# Tuning a nanobody against an Aequorivita HMA domain

The target is an HMA domain-containing protein from Aequorivita, and the binder is a 126-residue nanobody. All structures here are computed, so every effect on binding is a prediction rather than a measurement.

Target sequence: MFELTTLDLNQTTTLNQQVLVFGSNIDTQLKETVVKVLLQDLPGVTDISVDRDNWERILRLECNPEVPSDLVVAKVRSIGFKCYELVG

Starting nanobody: QVQLVESGGGLVQAGGSLRLSCAVSGRTSSINFGGWFRQAPGKEREFVATISWSSGSTLYADSVKGRFTISRDTAKNMVFLQMNSLKIEDTALYYCAVYRVRPLGFGDVDVDPDYWGQGTQVTVSS

The two are predicted to dock like this:
Amino acid sequence: MFELTTLDLNQTTTLNQQVLVFGSNIDTQLKETVVKVLLQDLPGVTDISVDRDNWERILRLECNPEVPSDLVVAKVRSIGFKCYELVG
Amino acid sequence: QVQLVESGGGLVQAGGSLRLSCAVSGRTSSINFGGWFRQAPGKEREFVATISWSSGSTLYADSVKGRFTISRDTAKNMVFLQMNSLKIEDTALYYCAVYRVRPLGFGDVDVDPDYWGQGTQVTVSS
């Protein structure tokens, strides 16, 4: 009963995933690794990828709709990286 | 300065297990991450696993997910790599590294490992 209820609530809260997209300066595998470890600790983040070959070094998150993009920006900047949300 | 000494490598049959250890000494207060990397002959060094020193959060290369587990002991300044279900393609010289995130100003960052160990050889036979 408890475990099924908890699982159902989690599945319900993640049914409507959003995609957040950011420009960055994450241009090496180690930088990507560090940022992924930092961001995976945020509640509601389900997937993190970086396109290091793109000139803007695109950081892409799949996450719950409640995750604010400003929080992601603040977290990435807190360890010294550039990060800005991409509109569109 | 930081010194790293890897141990635990050896010859093992495919499907077997090994546990690598890395003893970290010196000025360890600036470490943000521990990691394992490997280099097969004729190939570039590749990422295997990393662990956050403070939180214990981990990240793995896709090729080792589900088979390898990185851990650390912050009191003893050690990093470990438990390697299970070993494959021939895991044969490599395994390096321990510790690194920090260094802001350089104007949003620029350096994350290169400052210190590497000598490496410990892992050889997986069929």

Numbering runs sequentially along each chain, without an antibody scheme. Target residues are labelled as such; all others are the binder's.

The starting design lies along a target helix. F33 in CDR1 covers target V34 and V37, while framework F47 and CDR2's T50 and L59 gather around target T33. S57 and the T58 backbone hydrogen-bond to target D41 and Q40, respectively. CDR3 spreads from target L30 and K31 across to I79, G80 and F81. Each mutant is compared with the parent sequence, the best design up to that point.

## 1. S57G, Y99R, D108N

S57 hydrogen-bonds to target D41. In CDR3, Y99 rests against target L30, and D108 grazes target N25, K31 and G80. The mutant is expected to be a much weaker binder, and it has no reliable docked position. A charged arginine may suit the leucine poorly, but any of the substitutions could be responsible.

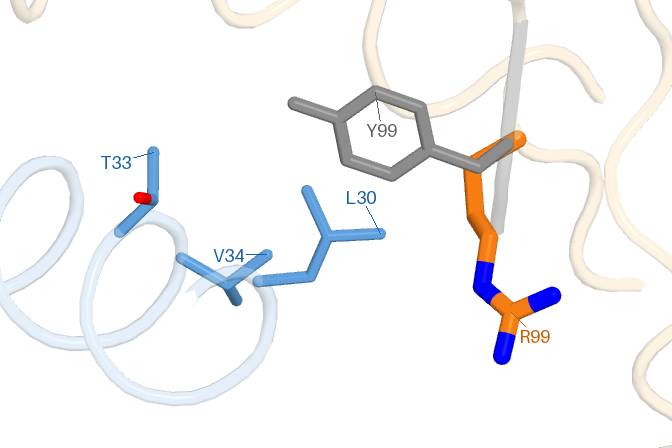
Y99R laid onto the parent's pose near target L30, T33 and V34, with the old side chain gray, the new one orange and target residues blue. These views use one predicted model apiece and draw its polar contacts as dashes; the text counts only contacts that most of the models share.

## 2. F33L, S57N, D108N

F33 covers target V34 and V37, S57 bonds to target D41, and D108 sits at the interface's edge. Together, these substitutions are expected to reduce affinity sharply. The model cannot place the binder with confidence, so there are no contacts to explain the loss.

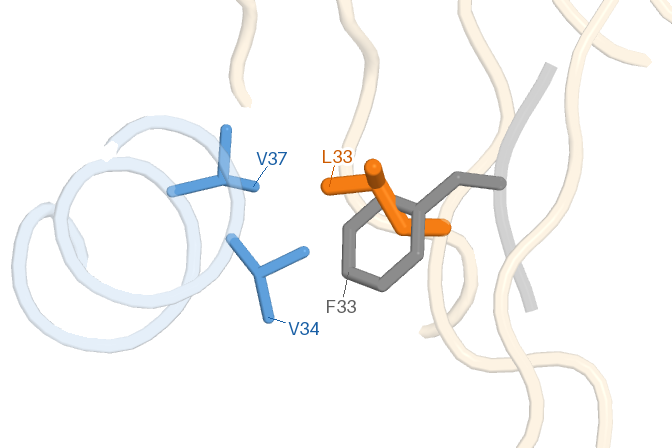
F33L beside target V34 and V37.

## 3. S57R, Y99D

This pair replaces the serine bonded to target D41 and the tyrosine against target L30. A weaker binder is expected, again without a dependable pose. Holding aspartate against a nonpolar surface could be costly, though its effect cannot be separated from the arginine's.

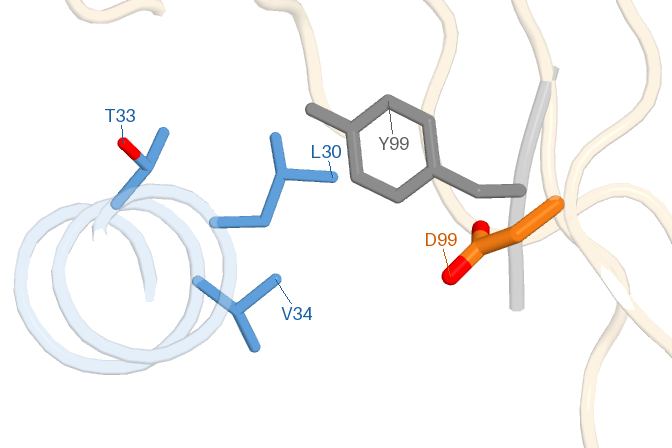
Y99D laid onto the parent's pose near target L30, T33 and V34.

## 4. Y99G, V109I, V111I

Y99 meets target L30. V109 touches target G80 and F81 and bonds through its backbone to target K31, while V111 lies against target L30, K31 and V34. The combination is expected to reduce affinity greatly, and its docking is uncertain. Glycine may leave a gap, or the isoleucines may crowd the loop.

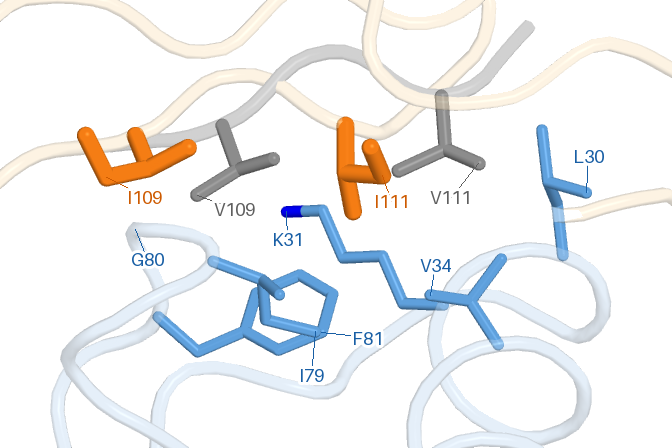
V109I and V111I near target L30, K31, V34, I79, G80 and F81.

## 5. F33V, S52L, Y99M

F33 covers target V34 and V37, S52 in CDR2 only brushes target V37, and Y99 contacts target L30. This mutant is expected to be a much stronger binder and becomes the parent sequence.

The pose shifts. V33 meets target L30 and V34, L52 reaches target V37 and L38, and M99 settles against target V34 and F81. N32 gains a hydrogen bond to the target I79 backbone and framework F37 meets target Q29, while G107 loses its bond to target N25. Aliphatic side chains may fit this hydrophobic patch better than the aromatic rings and serine, but the credit belongs to the set.

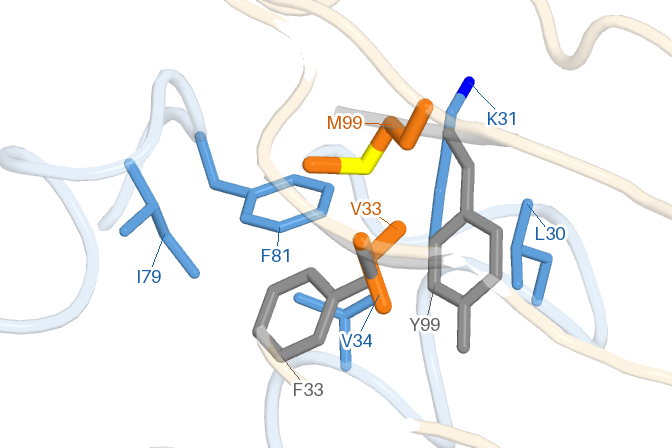
Y99M and F33V near target L30, K31, V34, I79 and F81, with the old binder laid onto the new pose.

## 6. S57Y

S57 offers a small hydroxyl to target D41. Tyrosine here is expected to reduce affinity substantially. The ring touches target V37, Q40 and D41, with a hydrogen bond to Q40, but L59 leaves target T33 and V33 leaves target L30. Its bulk probably disturbs the neighbouring fit, so added contacts need not mean improvement.

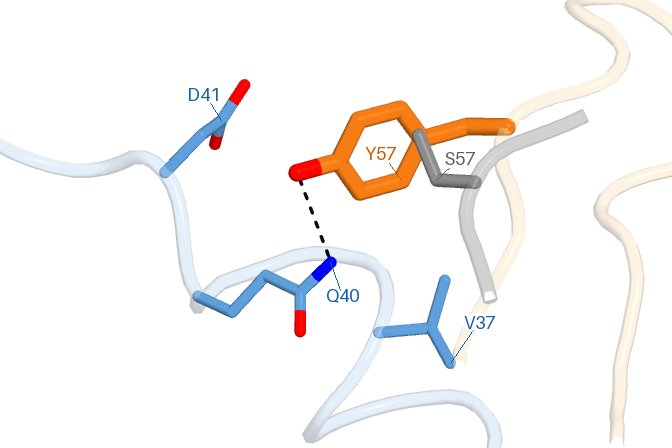
S57Y beside target V37, Q40 and D41.

## 7. A97W, V98Y

At the base of CDR3, A97 and V98 each skim target L30. The mutant is expected to bind more weakly. W97 reaches target L30 and V34, whereas Y98 makes no lasting contact. The pose moves, breaking N32's bond to target I79 and T50's packing against target T33. The added bulk may push the binder out of register.

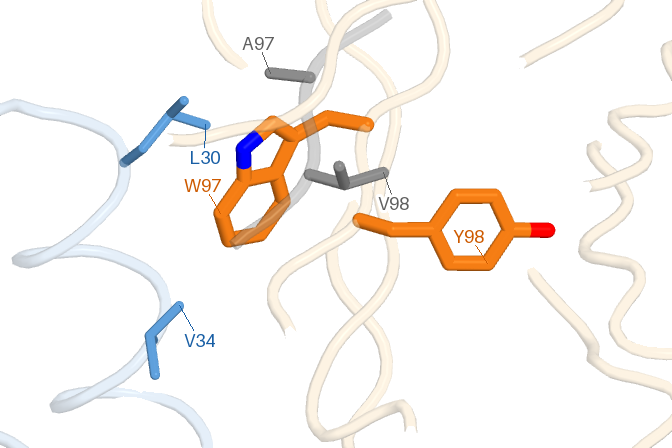
A97W and V98Y near target L30 and V34.

## 8. G35A

G35 in CDR1 lies just within reach of target L30. Adding a methyl group is expected to enhance affinity, and A35 is carried forward. Alanine still only grazes that leucine, and V33 loses contact with it, so the contacts do not explain the gain. Alanine may steady the backbone or fill a small cavity.

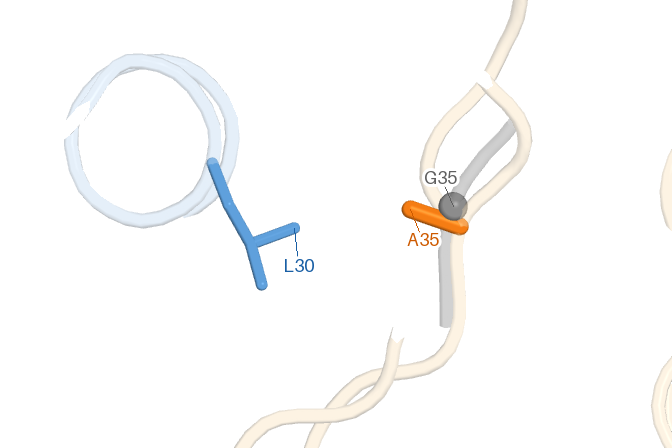
G35A near target L30.

## 9. V109T

V109 now rests against target G80. Threonine is expected to leave affinity about the same, so the parent sequence stays. T109 lightly brushes target R77 and G80, suggesting that close hydrophobic packing matters little here.

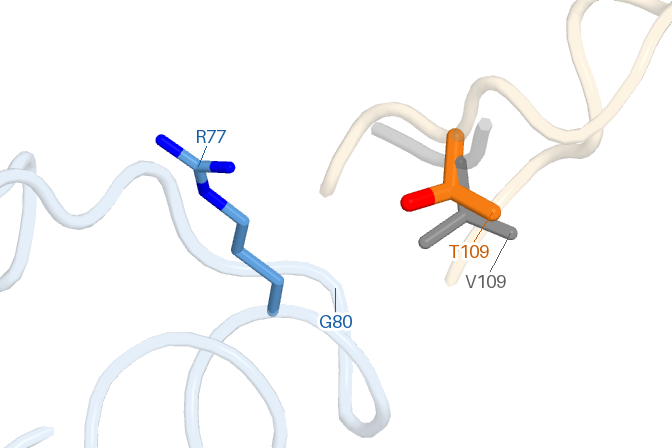
V109T near target R77 and G80.

## 10. M99W, D114M

M99 lies against target V34 and F81. D114, late in CDR3, hydrogen-bonds to target T28 and touches target L30. The pair is expected to reduce affinity.

W99 keeps methionine's partners, adds target K31 and bonds to the target I79 backbone, but N32 loses its own bond there. M114 retains only target L30, and T50's bond to target T33 disappears. The lost hydrogen bonds plausibly outweigh what tryptophan adds.

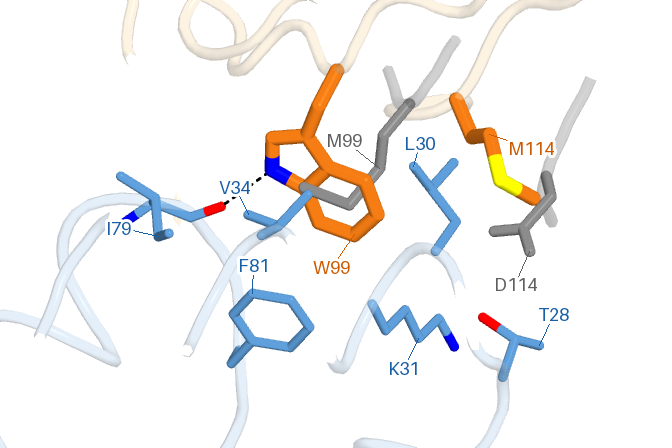
M99W and D114M near target T28, L30, K31, V34, I79 and F81.

## 11. V109N

The valine against target G80 becomes asparagine. The mutant is expected to bind about as well as the parent sequence, which is retained. N109 keeps that contact, and like threonine it suggests that this position accepts modest polar side chains.

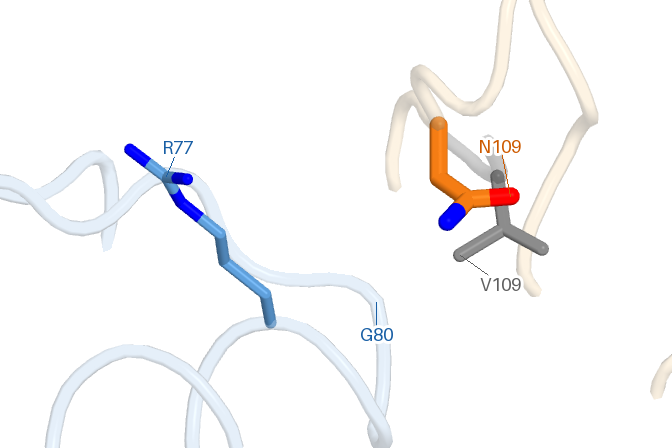
V109N near target R77 and G80.

## 12. A35V

A35 makes only glancing contact with target L30. With valine, a far weaker binder is expected. V35 presses against that leucine, while D114 loses target T28 and V111 loses target K31. There seems to be room for a methyl group, whereas a branched side chain displaces CDR3.

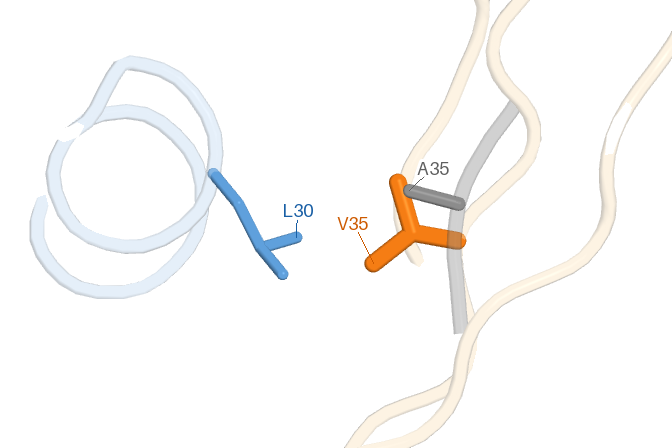
A35V beside target L30.

## 13. L59R

L59 spans target T33, K36 and V37. Arginine is expected to reduce affinity markedly. It keeps target V37 and forms a salt bridge with target D41, but T50 loses target T33 and L52 loses target V37. An exposed charge pair probably cannot repay the disrupted packing along the helix.

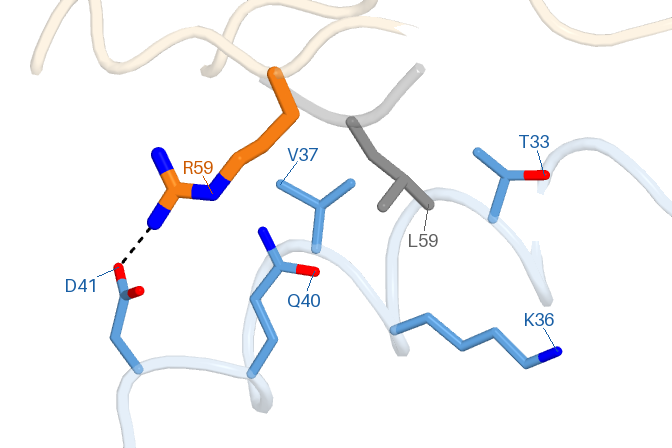
L59R near target T33, K36, V37, Q40 and D41.

## 14. L52F, V101S, D112K

L52 contacts target V37 and L38. In CDR3, V101 skims target I79 and G80, and D112 skims target K31. The mutant is expected to be much weaker as a binder, and no trustworthy pose emerges. Crowding by phenylalanine or repulsion between lysines is possible, but neither is tested alone.

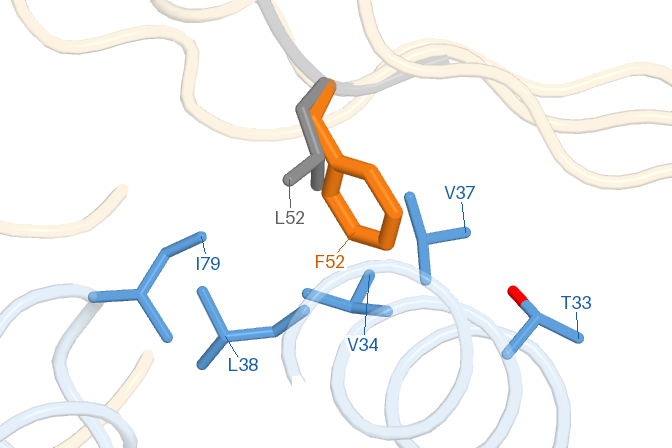
L52F laid onto the parent's pose near target T33, V34, V37, L38 and I79.

## 15. V33G, L59M, A97D

V33 touches target V34, L59 spans target T33, K36 and V37, and A97 grazes target L30. These substitutions are expected to reduce affinity. M59 preserves leucine's contacts, but G33 scarcely reaches target V34 and D97 puts a charge against target L30. Those last two changes are the likelier causes.

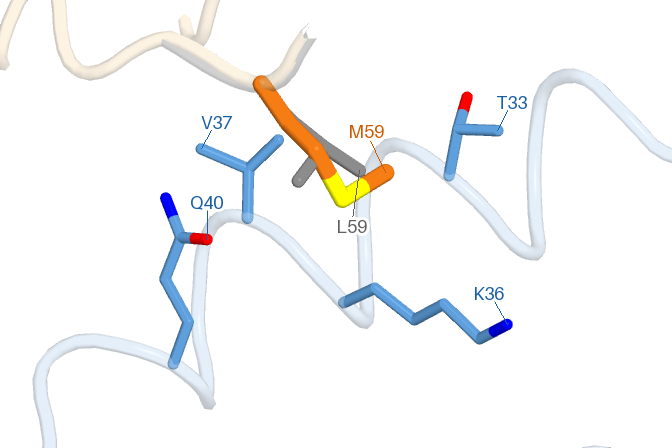
L59M near target T33, K36, V37 and Q40.

## 16. A35G, L52T

A35 sits near target L30, and L52 covers target V37 and L38. A considerably weaker binder is expected. G35 has no persistent contact, and T52 keeps only target V37. The pose shifts, costing the hydrogen bonds from N32 and T50. Undoing G35A probably explains part of the loss, and the shorter, polar threonine may add to it.

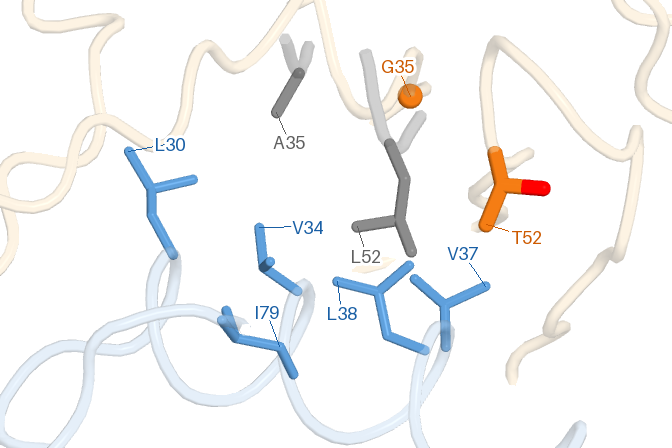
L52T and A35G near target L30, V34, V37, L38 and I79.

## 17. L59G, D114N

L59 lies across target T33, K36 and V37, while D114 bonds to target T28 and touches target L30. The pair is expected to reduce affinity steeply. G59 just brushes target V37, N114 disengages, and T50 loses its bond to target T33. Loosening both ends of the helix together probably accounts for the drop.

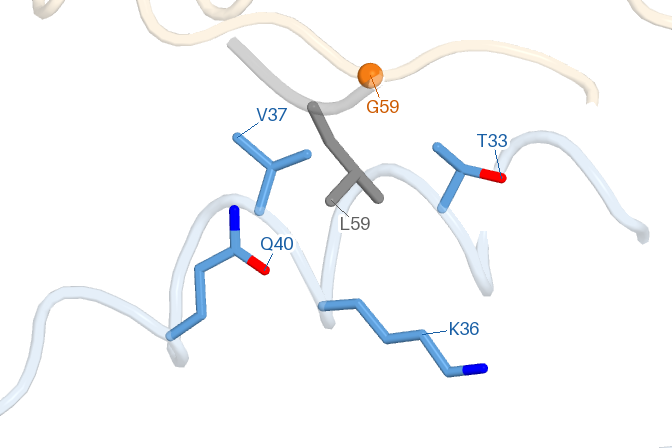
L59G near target T33, K36, V37 and Q40.

## 18. S55G, A97G

S55 in CDR2 has no regular target contact, and A97 grazes target L30. The mutant is expected to be a stronger binder, and both substitutions are kept. Neither glycine holds a contact, but framework W116 now meets target L30. G97 may make room for that approach, or G55 may ease the CDR2 turn.

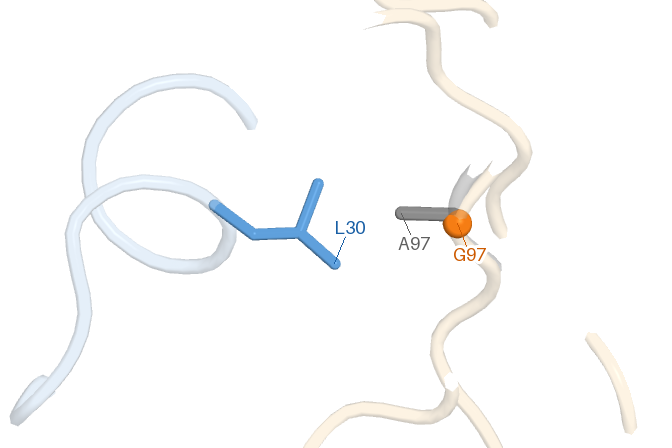
A97G near target L30.

## What this target wants from a binder

The best design carries F33V, G35A, S52L, S55G, A97G and Y99M. It has a confidently modelled interface and is expected to be a much stronger binder than the start.

Final nanobody: QVQLVESGGGLVQAGGSLRLSCAVSGRTSSINVGAWFRQAPGKEREFVATILWSGGSTLYADSVKGRFTISRDTAKNMVFLQMNSLKIEDTALYYCGVMRVRPLGFGDVDVDPDYWGQGTQVTVSS

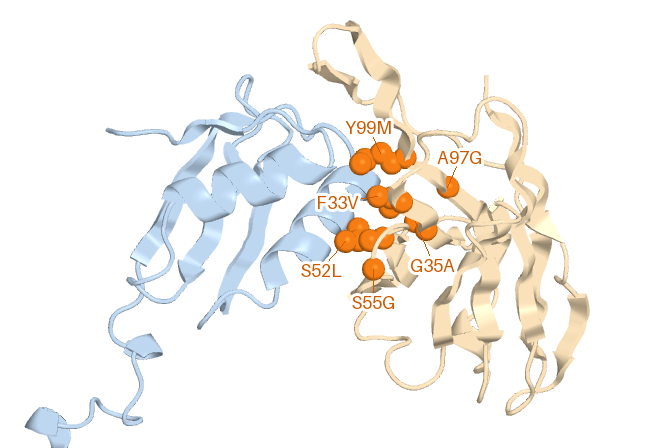
The final complex, with the target pale blue, the binder pale orange and side chains that differ from the start as orange spheres.

The predictions favor moderately sized aliphatic side chains over the target's hydrophobic patch: V33 and M99 at target V34, M99 and V111 at target F81, and L52 and L59 at target V37. Framework aromatics complete the cover, with F37 and W116 at target L30 and F47 at target T33.

Around this core, they favor keeping the hydrogen bonds from N32 to the target I79 backbone, T50 to target T33, the T58 backbone to target Q40, and D114 to target T28. Small residues suit the positions near target L30: alanine at 35, and glycine at 97, although the latter is tested only alongside G55. Position 109 tolerates valine, threonine or asparagine.

The clearest things to avoid are valine at 35, tyrosine at 57 and arginine at 59. Each makes a new contact, yet is predicted to weaken binding greatly, apparently by disturbing the fit around it.